The binder in this exercise, a nanobody, covers a patch of helix and loop on an acyl carrier protein from an unclassified Corynebacterium. The surface mixes charged, small polar and hydrophobic side chains. Nothing here is tested in the laboratory: all structures and all effects on binding are a model's predictions.

Target sequence: MASLQEQLAKLQSTQDSDARTAQPTTAQKIRTIIARVLGEEPESIATSTLLQDLGASSLDIIEIAVRLEIEFPQQLRSDKVRATMSIADLAVLIDATQG

Starting nanobody: QVQLQESGGGLVQAGGSLRLSCAAAGRSVSDFIMGWFRQAPGKEREFVGTMGSKSGRTYYADSVKGRFIISRDNAKNTVYLQMNSLKPEDTAVYYCAAEDPYGSASGAEAYWGQGTQVTVSS

The two are predicted to dock like this:
Amino acid sequence: MASLQEQLAKLQSTQDSDARTAQPTTAQKIRTIIARVLGEEPESIATSTLLQDLGASSLDIIEIAVRLEIEFPQQLRSDKVRATMSIADLAVLIDATQG
Amino acid sequence: QVQLQESGGGLVQAGGSLRLSCAAAGRSVSDFIMGWFRQAPGKEREFVGTMGSKSGRTYYADSVKGRFIISRDNAKNTVYLQMNSLKPEDTAVYYCAAEDPYGSASGAEAYWGQGTQVTVSS
């Protein structure tokens, strides 16, 4: 079993090395989904870059929209995703809807 | 945690070329998504292009695609924007930006340079 001391050691290690990568935000979740659809690495996609500027096809936009609706149910409808939106735009839209 | 300084701006004739530099201090440019943005008088800041941190994958706005090229020199810790076939519409203050791809969603992890003026005369 994981002891209390082992659990505390993991917490200290996490605080020391991974805080900026271990706690996904709305934008980070969106980035991961978009990267998966486009076959790119998440770290190549800036939050300010429009989907159309990433080379996303209309089919890619549809797939992104469907995956986002699944990830954020009742916060985002797939028909609200547009090629002219960035990750930042999508995060604002999602966070504004506390469904 | 990273300081950015642009240079290389100036006055150039339409059809000409110019190379902007963005020198970084504090951390490696390869830790960030490096980007170029521009702002013309009376307009909102406009995306120009980015380079991914690990892959070096580049993305460009349609208005500059085929004319502008982003490159990186890790030994000099510098990112470049090569601007070719310049048009009067490219006149703007150009900004370099660095985004930690794993930082806060609020954009608090974005770092900006001071900007360098590019003026393209007809």

Residues are numbered sequentially along each chain, not by an antibody scheme. Each candidate makes one replacement in the baseline, the best nanobody so far. The first baseline is the starting design, which the model cannot place on the target with confidence.

## Candidate 1

Problem: What does D100Q, which removes a negative charge from the nanobody's CDR3, do?

Solution: Computed binding goes down. Neither version has a reliable placement, so contacts cannot explain the drop, and D100 stays.

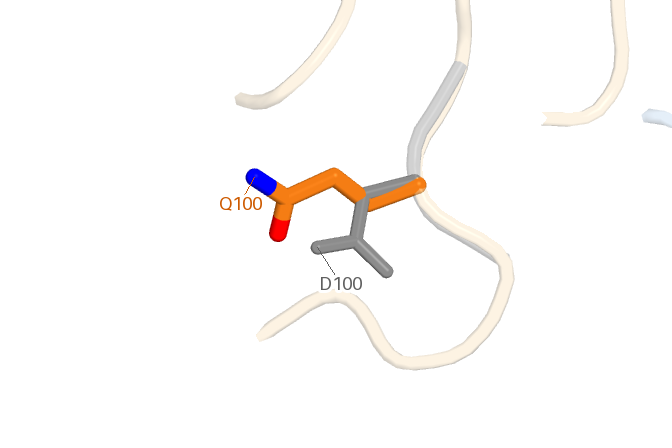
D100Q, with no target residue near enough to draw; close-ups show the old side chain in gray, the new in orange and target residues in blue. Throughout, dashed lines are the polar contacts of just the one model drawn; only those that persist from model to model count as bonds in the text.

## Candidate 2

Problem: How does I33N, a swap from hydrophobic to polar in CDR1, fare?

Solution: It is predicted to impair binding. Losing nonpolar surface may be the cost, but with both poses uncertain that is a guess. I33 stays.

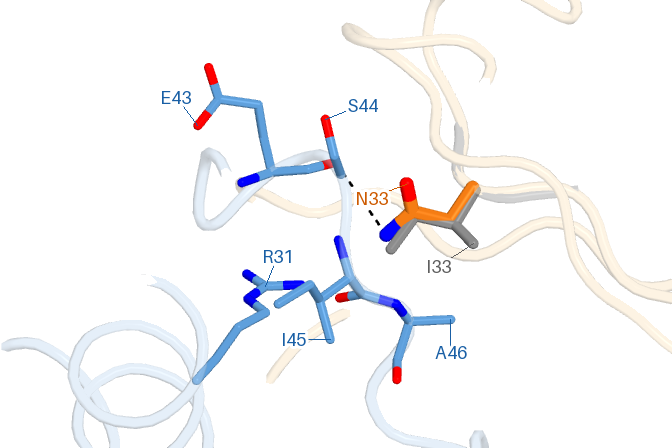
I33N with target R31, E43, S44, I45 and A46.

## Candidate 3

Problem: What follows when Y59M trades a CDR2 aromatic ring for a flexible chain?

Solution: Predicted affinity falls. The nanobody still lacks a dependable pose, leaving no contacts to compare, and the replacement is dropped.

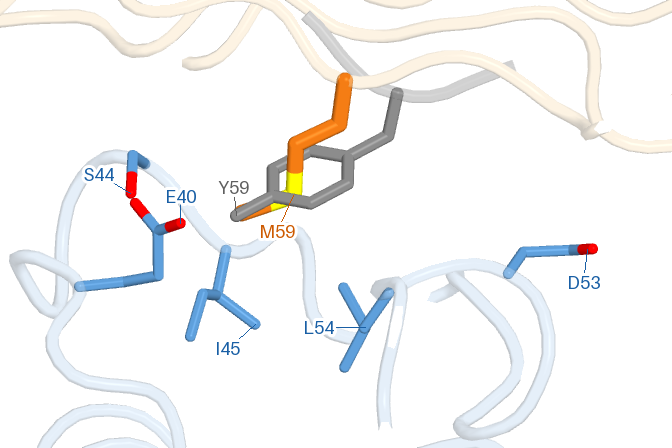
Y59M with target E40, S44, I45, D53 and L54.

## Candidate 4

Problem: What is the effect of G52L, which gives a CDR2 glycine a branched side chain?

Solution: The candidate is predicted to bind more weakly. Leucine needs more room and restricts the backbone, though neither pose is firm enough to show whether that matters. G52 stays.

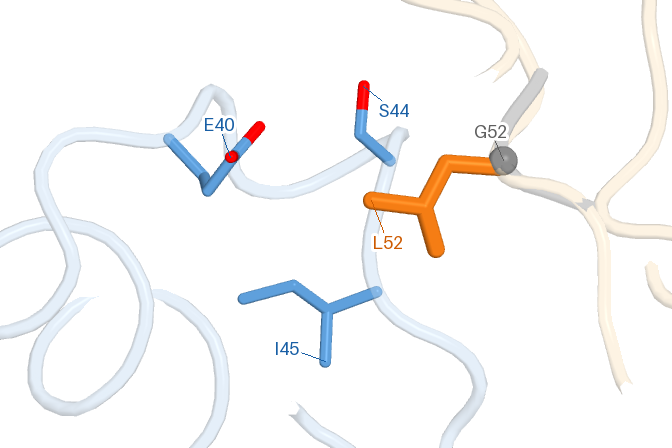
G52L with target E40, S44 and I45.

## Candidate 5

Problem: Next along CDR2, S53H puts a ring in place of a small hydroxyl side chain. What happens?

Solution: Computed binding goes down, so S53 remains. The placement is unresolved before and after, and so is the cause.

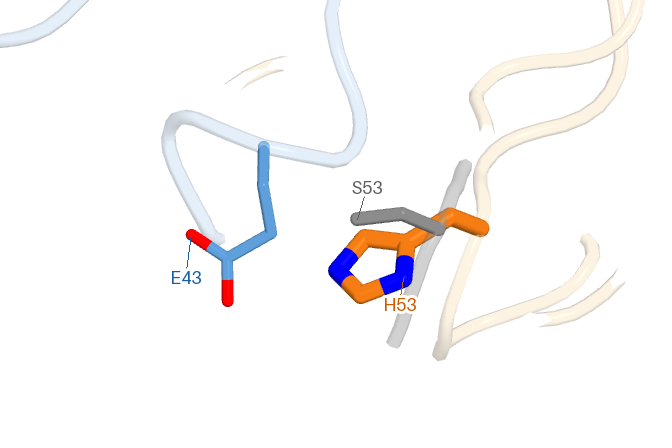
S53H with target E43.

## Candidate 6

Problem: How does the nanobody respond to D100M, a nonpolar replacement in CDR3?

Solution: Predicted affinity falls. Both glutamine and methionine trail aspartate, suggesting that its charge or short length is useful, although no trustworthy pose supports this. D100 is kept.

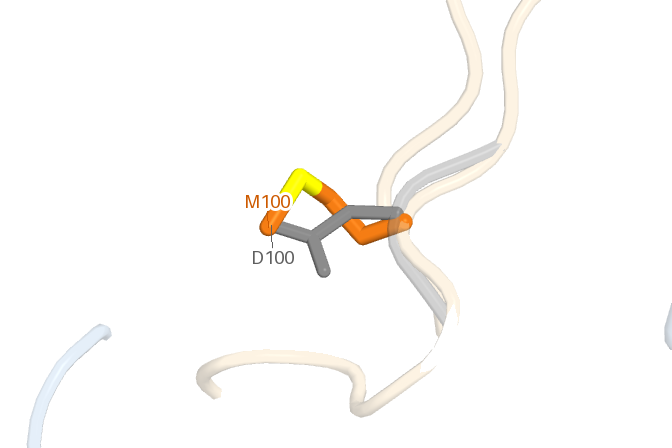
D100M, with no target residue close enough to appear.

## Candidate 7

Problem: A105R adds a long, positive side chain to CDR3. What is the result?

Solution: Computed binding is about the same. Although the target is acidic overall, extra positive charge here does not settle the pose. The starting design remains the baseline.

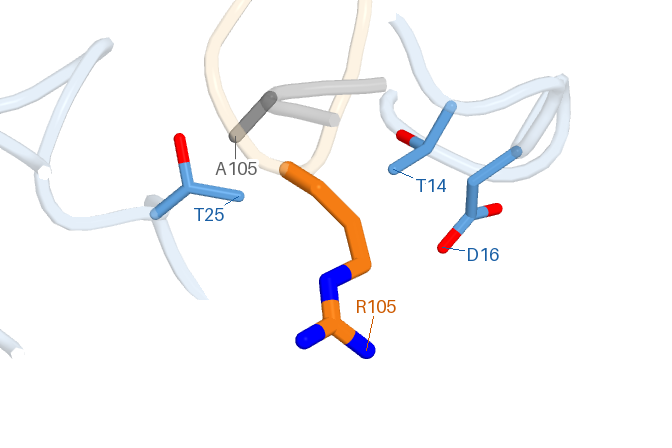
A105R with target T14, D16 and T25.

## Candidate 8

Problem: What comes of Y59F, which removes the hydroxyl from the CDR2 tyrosine?

Solution: Predicted affinity rises sharply. The model now places the nanobody with confidence, with F59 resting against target E40, S44 and L54.

Phenylalanine offers a flat, nonpolar face to L54 and the carbon atoms of the two polar residues. Tyrosine's hydroxyl may be costly to bury there, while methionine lacks the ring's shape, so an unadorned ring seems to suit the site. Y59F enters the baseline.

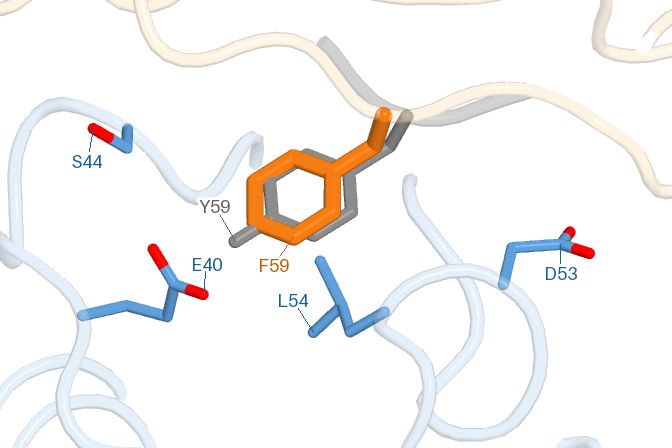
Y59F with target E40, S44, D53 and L54.

## Candidate 9

Problem: What does R57H, a shorter and mostly neutral replacement in CDR2, do?

Solution: The modelled interface deteriorates. R57 forms a salt bridge with target E40 and lies against S44, whereas histidine manages only a hydrogen bond to E40. Nanobody I33 gains a contact with target I45, but this apparently cannot make up for arginine's charge and reach. R57 stays.

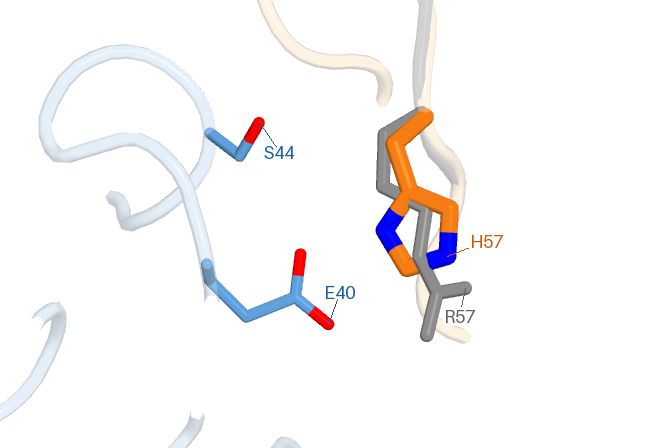
R57H with target E40 and S44.

## Candidate 10

Problem: How does P101I, which exchanges a rigid CDR3 proline for isoleucine, turn out?

Solution: The candidate is predicted to bind more tightly. P101 touches target E43 and hydrogen-bonds through its backbone to R31. Isoleucine loses that bond but presses against both residues. The pose shifts, and nanobody I33 gains a contact with target I45.

Charged side chains have carbon-rich stems, and covering these may outweigh the lost bond, though the shift could also contribute. P101I joins Y59F in the baseline.

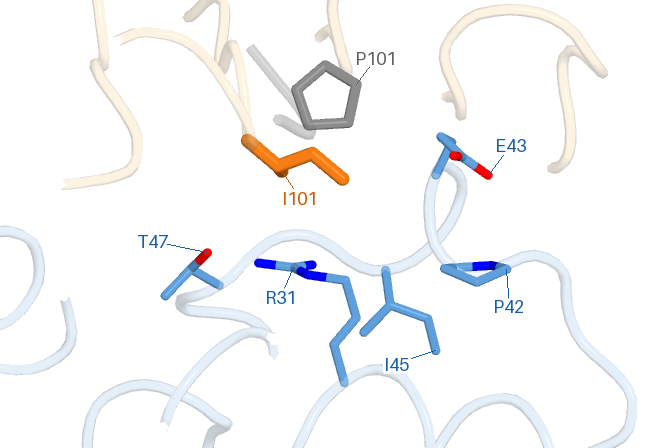
P101I with target R31, P42, E43, I45 and T47.

## Candidate 11

Problem: G107Y places a large aromatic side chain in CDR3. What follows?

Solution: Computed binding goes down. G107 has no consistent partner, while tyrosine reaches target A91 and V92 and the pose shifts. Reaching those residues, outside the main patch, may disturb a better fit elsewhere. G107 is retained.

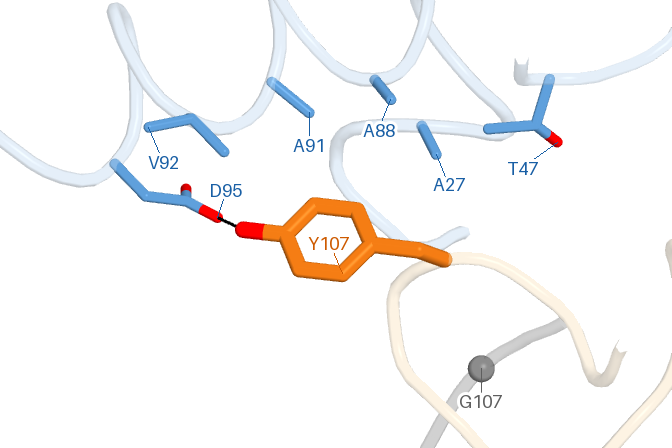
G107Y with target A27, T47, A88, A91, V92 and D95.

## Candidate 12

Problem: What is the effect of S106T, which adds a methyl group in CDR3?

Solution: Predicted affinity holds roughly steady. S106 only grazes target Q12, and threonine makes no lasting contact. Nanobody I101 gains a backbone hydrogen bond to target Q28, without a clear net benefit. The baseline keeps S106.

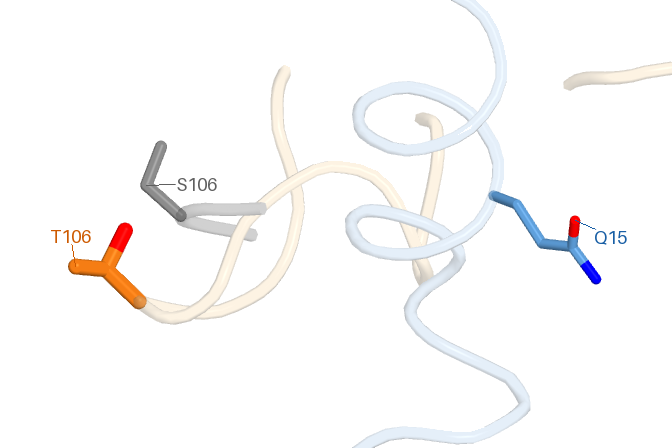
S106T with target Q15.

## Candidate 13

Problem: I33L exchanges a CDR1 residue for its isomer. How does it fare?

Solution: It is predicted to impair binding severely. I33 nestles against target E43, I45 and A46, but with leucine the model can no longer place the nanobody reliably.

The two residues are similarly hydrophobic, but isoleucine branches closer to the backbone. Asparagine, also unfavorable here, branches where leucine does, so shape probably matters. I33 stays.

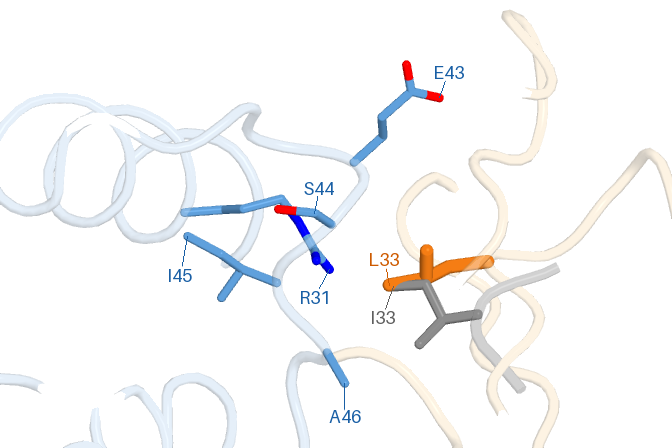
I33L with target R31, E43, S44, I45 and A46.

## Candidate 14

Problem: What happens with G107H, which puts a small, polar ring in CDR3?

Solution: The modelled interface is essentially unchanged in quality. Neither glycine nor histidine engages the target consistently. The position evidently tolerates a side chain, so tyrosine's penalty may stem from its longer reach and the accompanying shift. The baseline is unchanged.

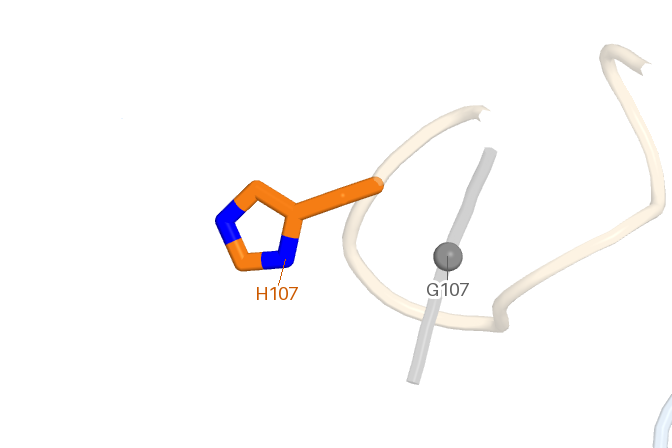
G107H, with no target residue within drawing range.

## Candidate 15

Problem: What does G52L do in a baseline that now carries Y59F and P101I?

Solution: Predicted affinity falls steeply. G52 just brushes target E43 and S44, and with leucine the pose becomes uncertain. Glycine's light contact may mean that CDR2 lies too close to the target to fit a large side chain. G52 stays.

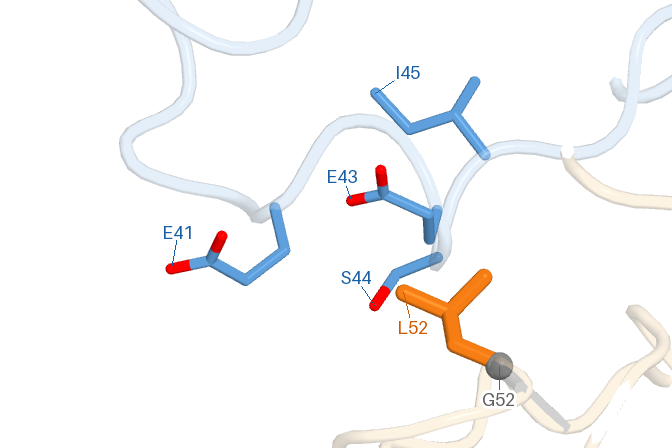
G52L with target E41, E43, S44 and I45.

## Candidate 16

Problem: E109Y turns an acidic CDR3 residue into an aromatic one. What is the outcome?

Solution: It is predicted to improve binding. E109 has no regular target partner, whereas tyrosine lies against target A46. The ring plausibly covers alanine's methyl group, and shedding a negative charge near an acidic protein may also help; this replacement cannot separate the two effects. E109Y is carried forward.

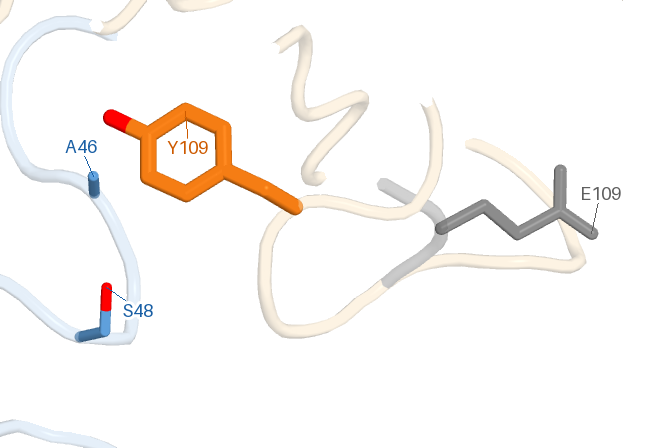
E109Y with target A46 and S48.

## Candidate 17

Problem: How does the nanobody fare with G52H, a polar ring in CDR2?

Solution: Computed binding goes down sharply. Glycine's faint contacts with target E43 and S44 give way to a pose the model cannot pin down. Since polar histidine and nonpolar leucine both do badly, the likely constraint is space or a backbone shape that favors glycine. G52 is kept.

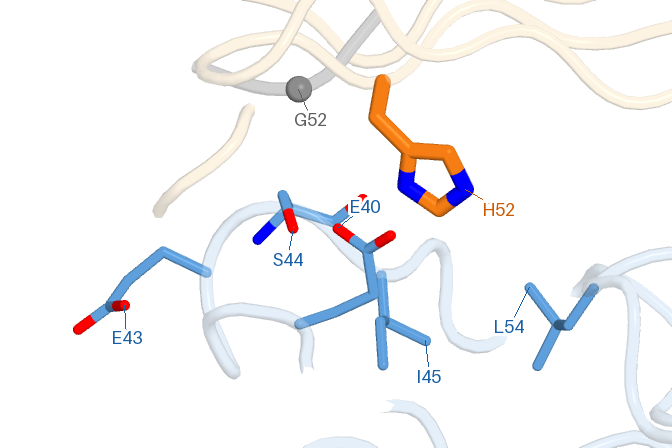
G52H with target E40, E43, S44, I45 and L54.

## Candidate 18

Problem: What comes of T50V, which swaps a hydroxyl for a methyl group in CDR2?

Solution: The candidate is predicted to bind far more weakly. T50 only skims target A46 and T49, yet valine leaves the nanobody without a dependable placement. Those contacts do not explain so large a loss. As the two side chains are similar in shape, the hydroxyl may matter, perhaps by supporting the loop. T50 stays.

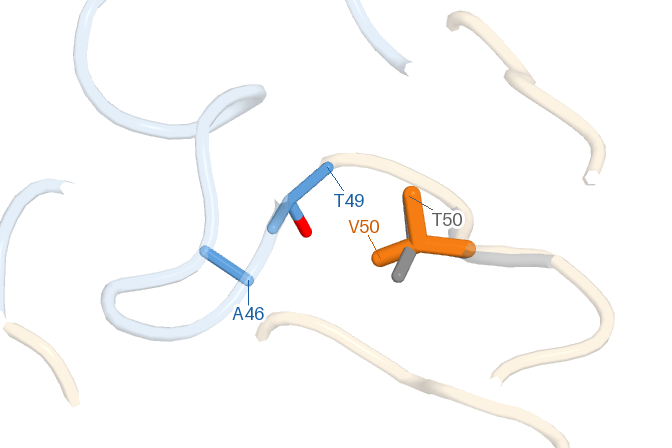
T50V with target A46 and T49.

## The resulting design

The best design is candidate 16, which carries Y59F, P101I and E109Y. It has a confidently modelled interface and is predicted to bind far more tightly than the starting nanobody.

Final nanobody: QVQLQESGGGLVQAGGSLRLSCAAAGRSVSDFIMGWFRQAPGKEREFVGTMGSKSGRTFYADSVKGRFIISRDNAKNTVYLQMNSLKPEDTAVYYCAAEDIYGSASGAYAYWGQGTQVTVSS

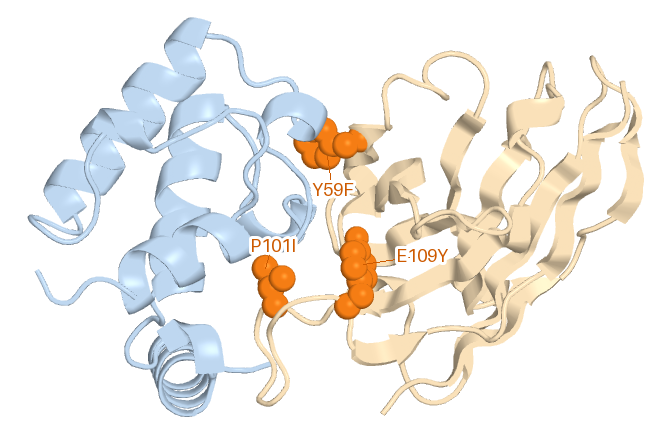
The final complex, with the target in pale blue, the nanobody in pale orange and the side chains that differ from the start as orange spheres.

## What the predictions favor

The predictions favor a binder that covers the target from E40 to L54, together with R31, pairing nonpolar contacts with well-placed charges. On the nanobody, that means phenylalanine at 59 against target E40, S44 and L54, and isoleucine at 33 against E43, I45 and A46. Isoleucine is also favored at 101, against target R31 and E43, as is tyrosine at 109, against A46.

Two salt bridges accompany this packing: nanobody R57 pairs with target E40, and nanobody E99 with target R31. E99 also contacts target A46 and hydrogen-bonds to both the backbone and side chain of T47. Nanobody S53 makes a backbone-to-backbone hydrogen bond with target E43, which nanobody Y102 also touches, while framework F47 rests on target T49 and D53. The contributions of E99, Y102 and F47 are untested, as no candidate replaces them.

In the nanobody, the predictions argue against bulk at 52, valine at 50, leucine or asparagine at 33, histidine at 57, tyrosine or methionine at 59, and tyrosine at 107. They also favor keeping D100 and S53, though that evidence comes from uncertain poses. The replacements tried at 105 and 106 make little difference. Above all, this surface appears to reward an exact fit, since a hydroxyl or a moved branch at positions 33, 50 and 59 is enough to change computed binding greatly.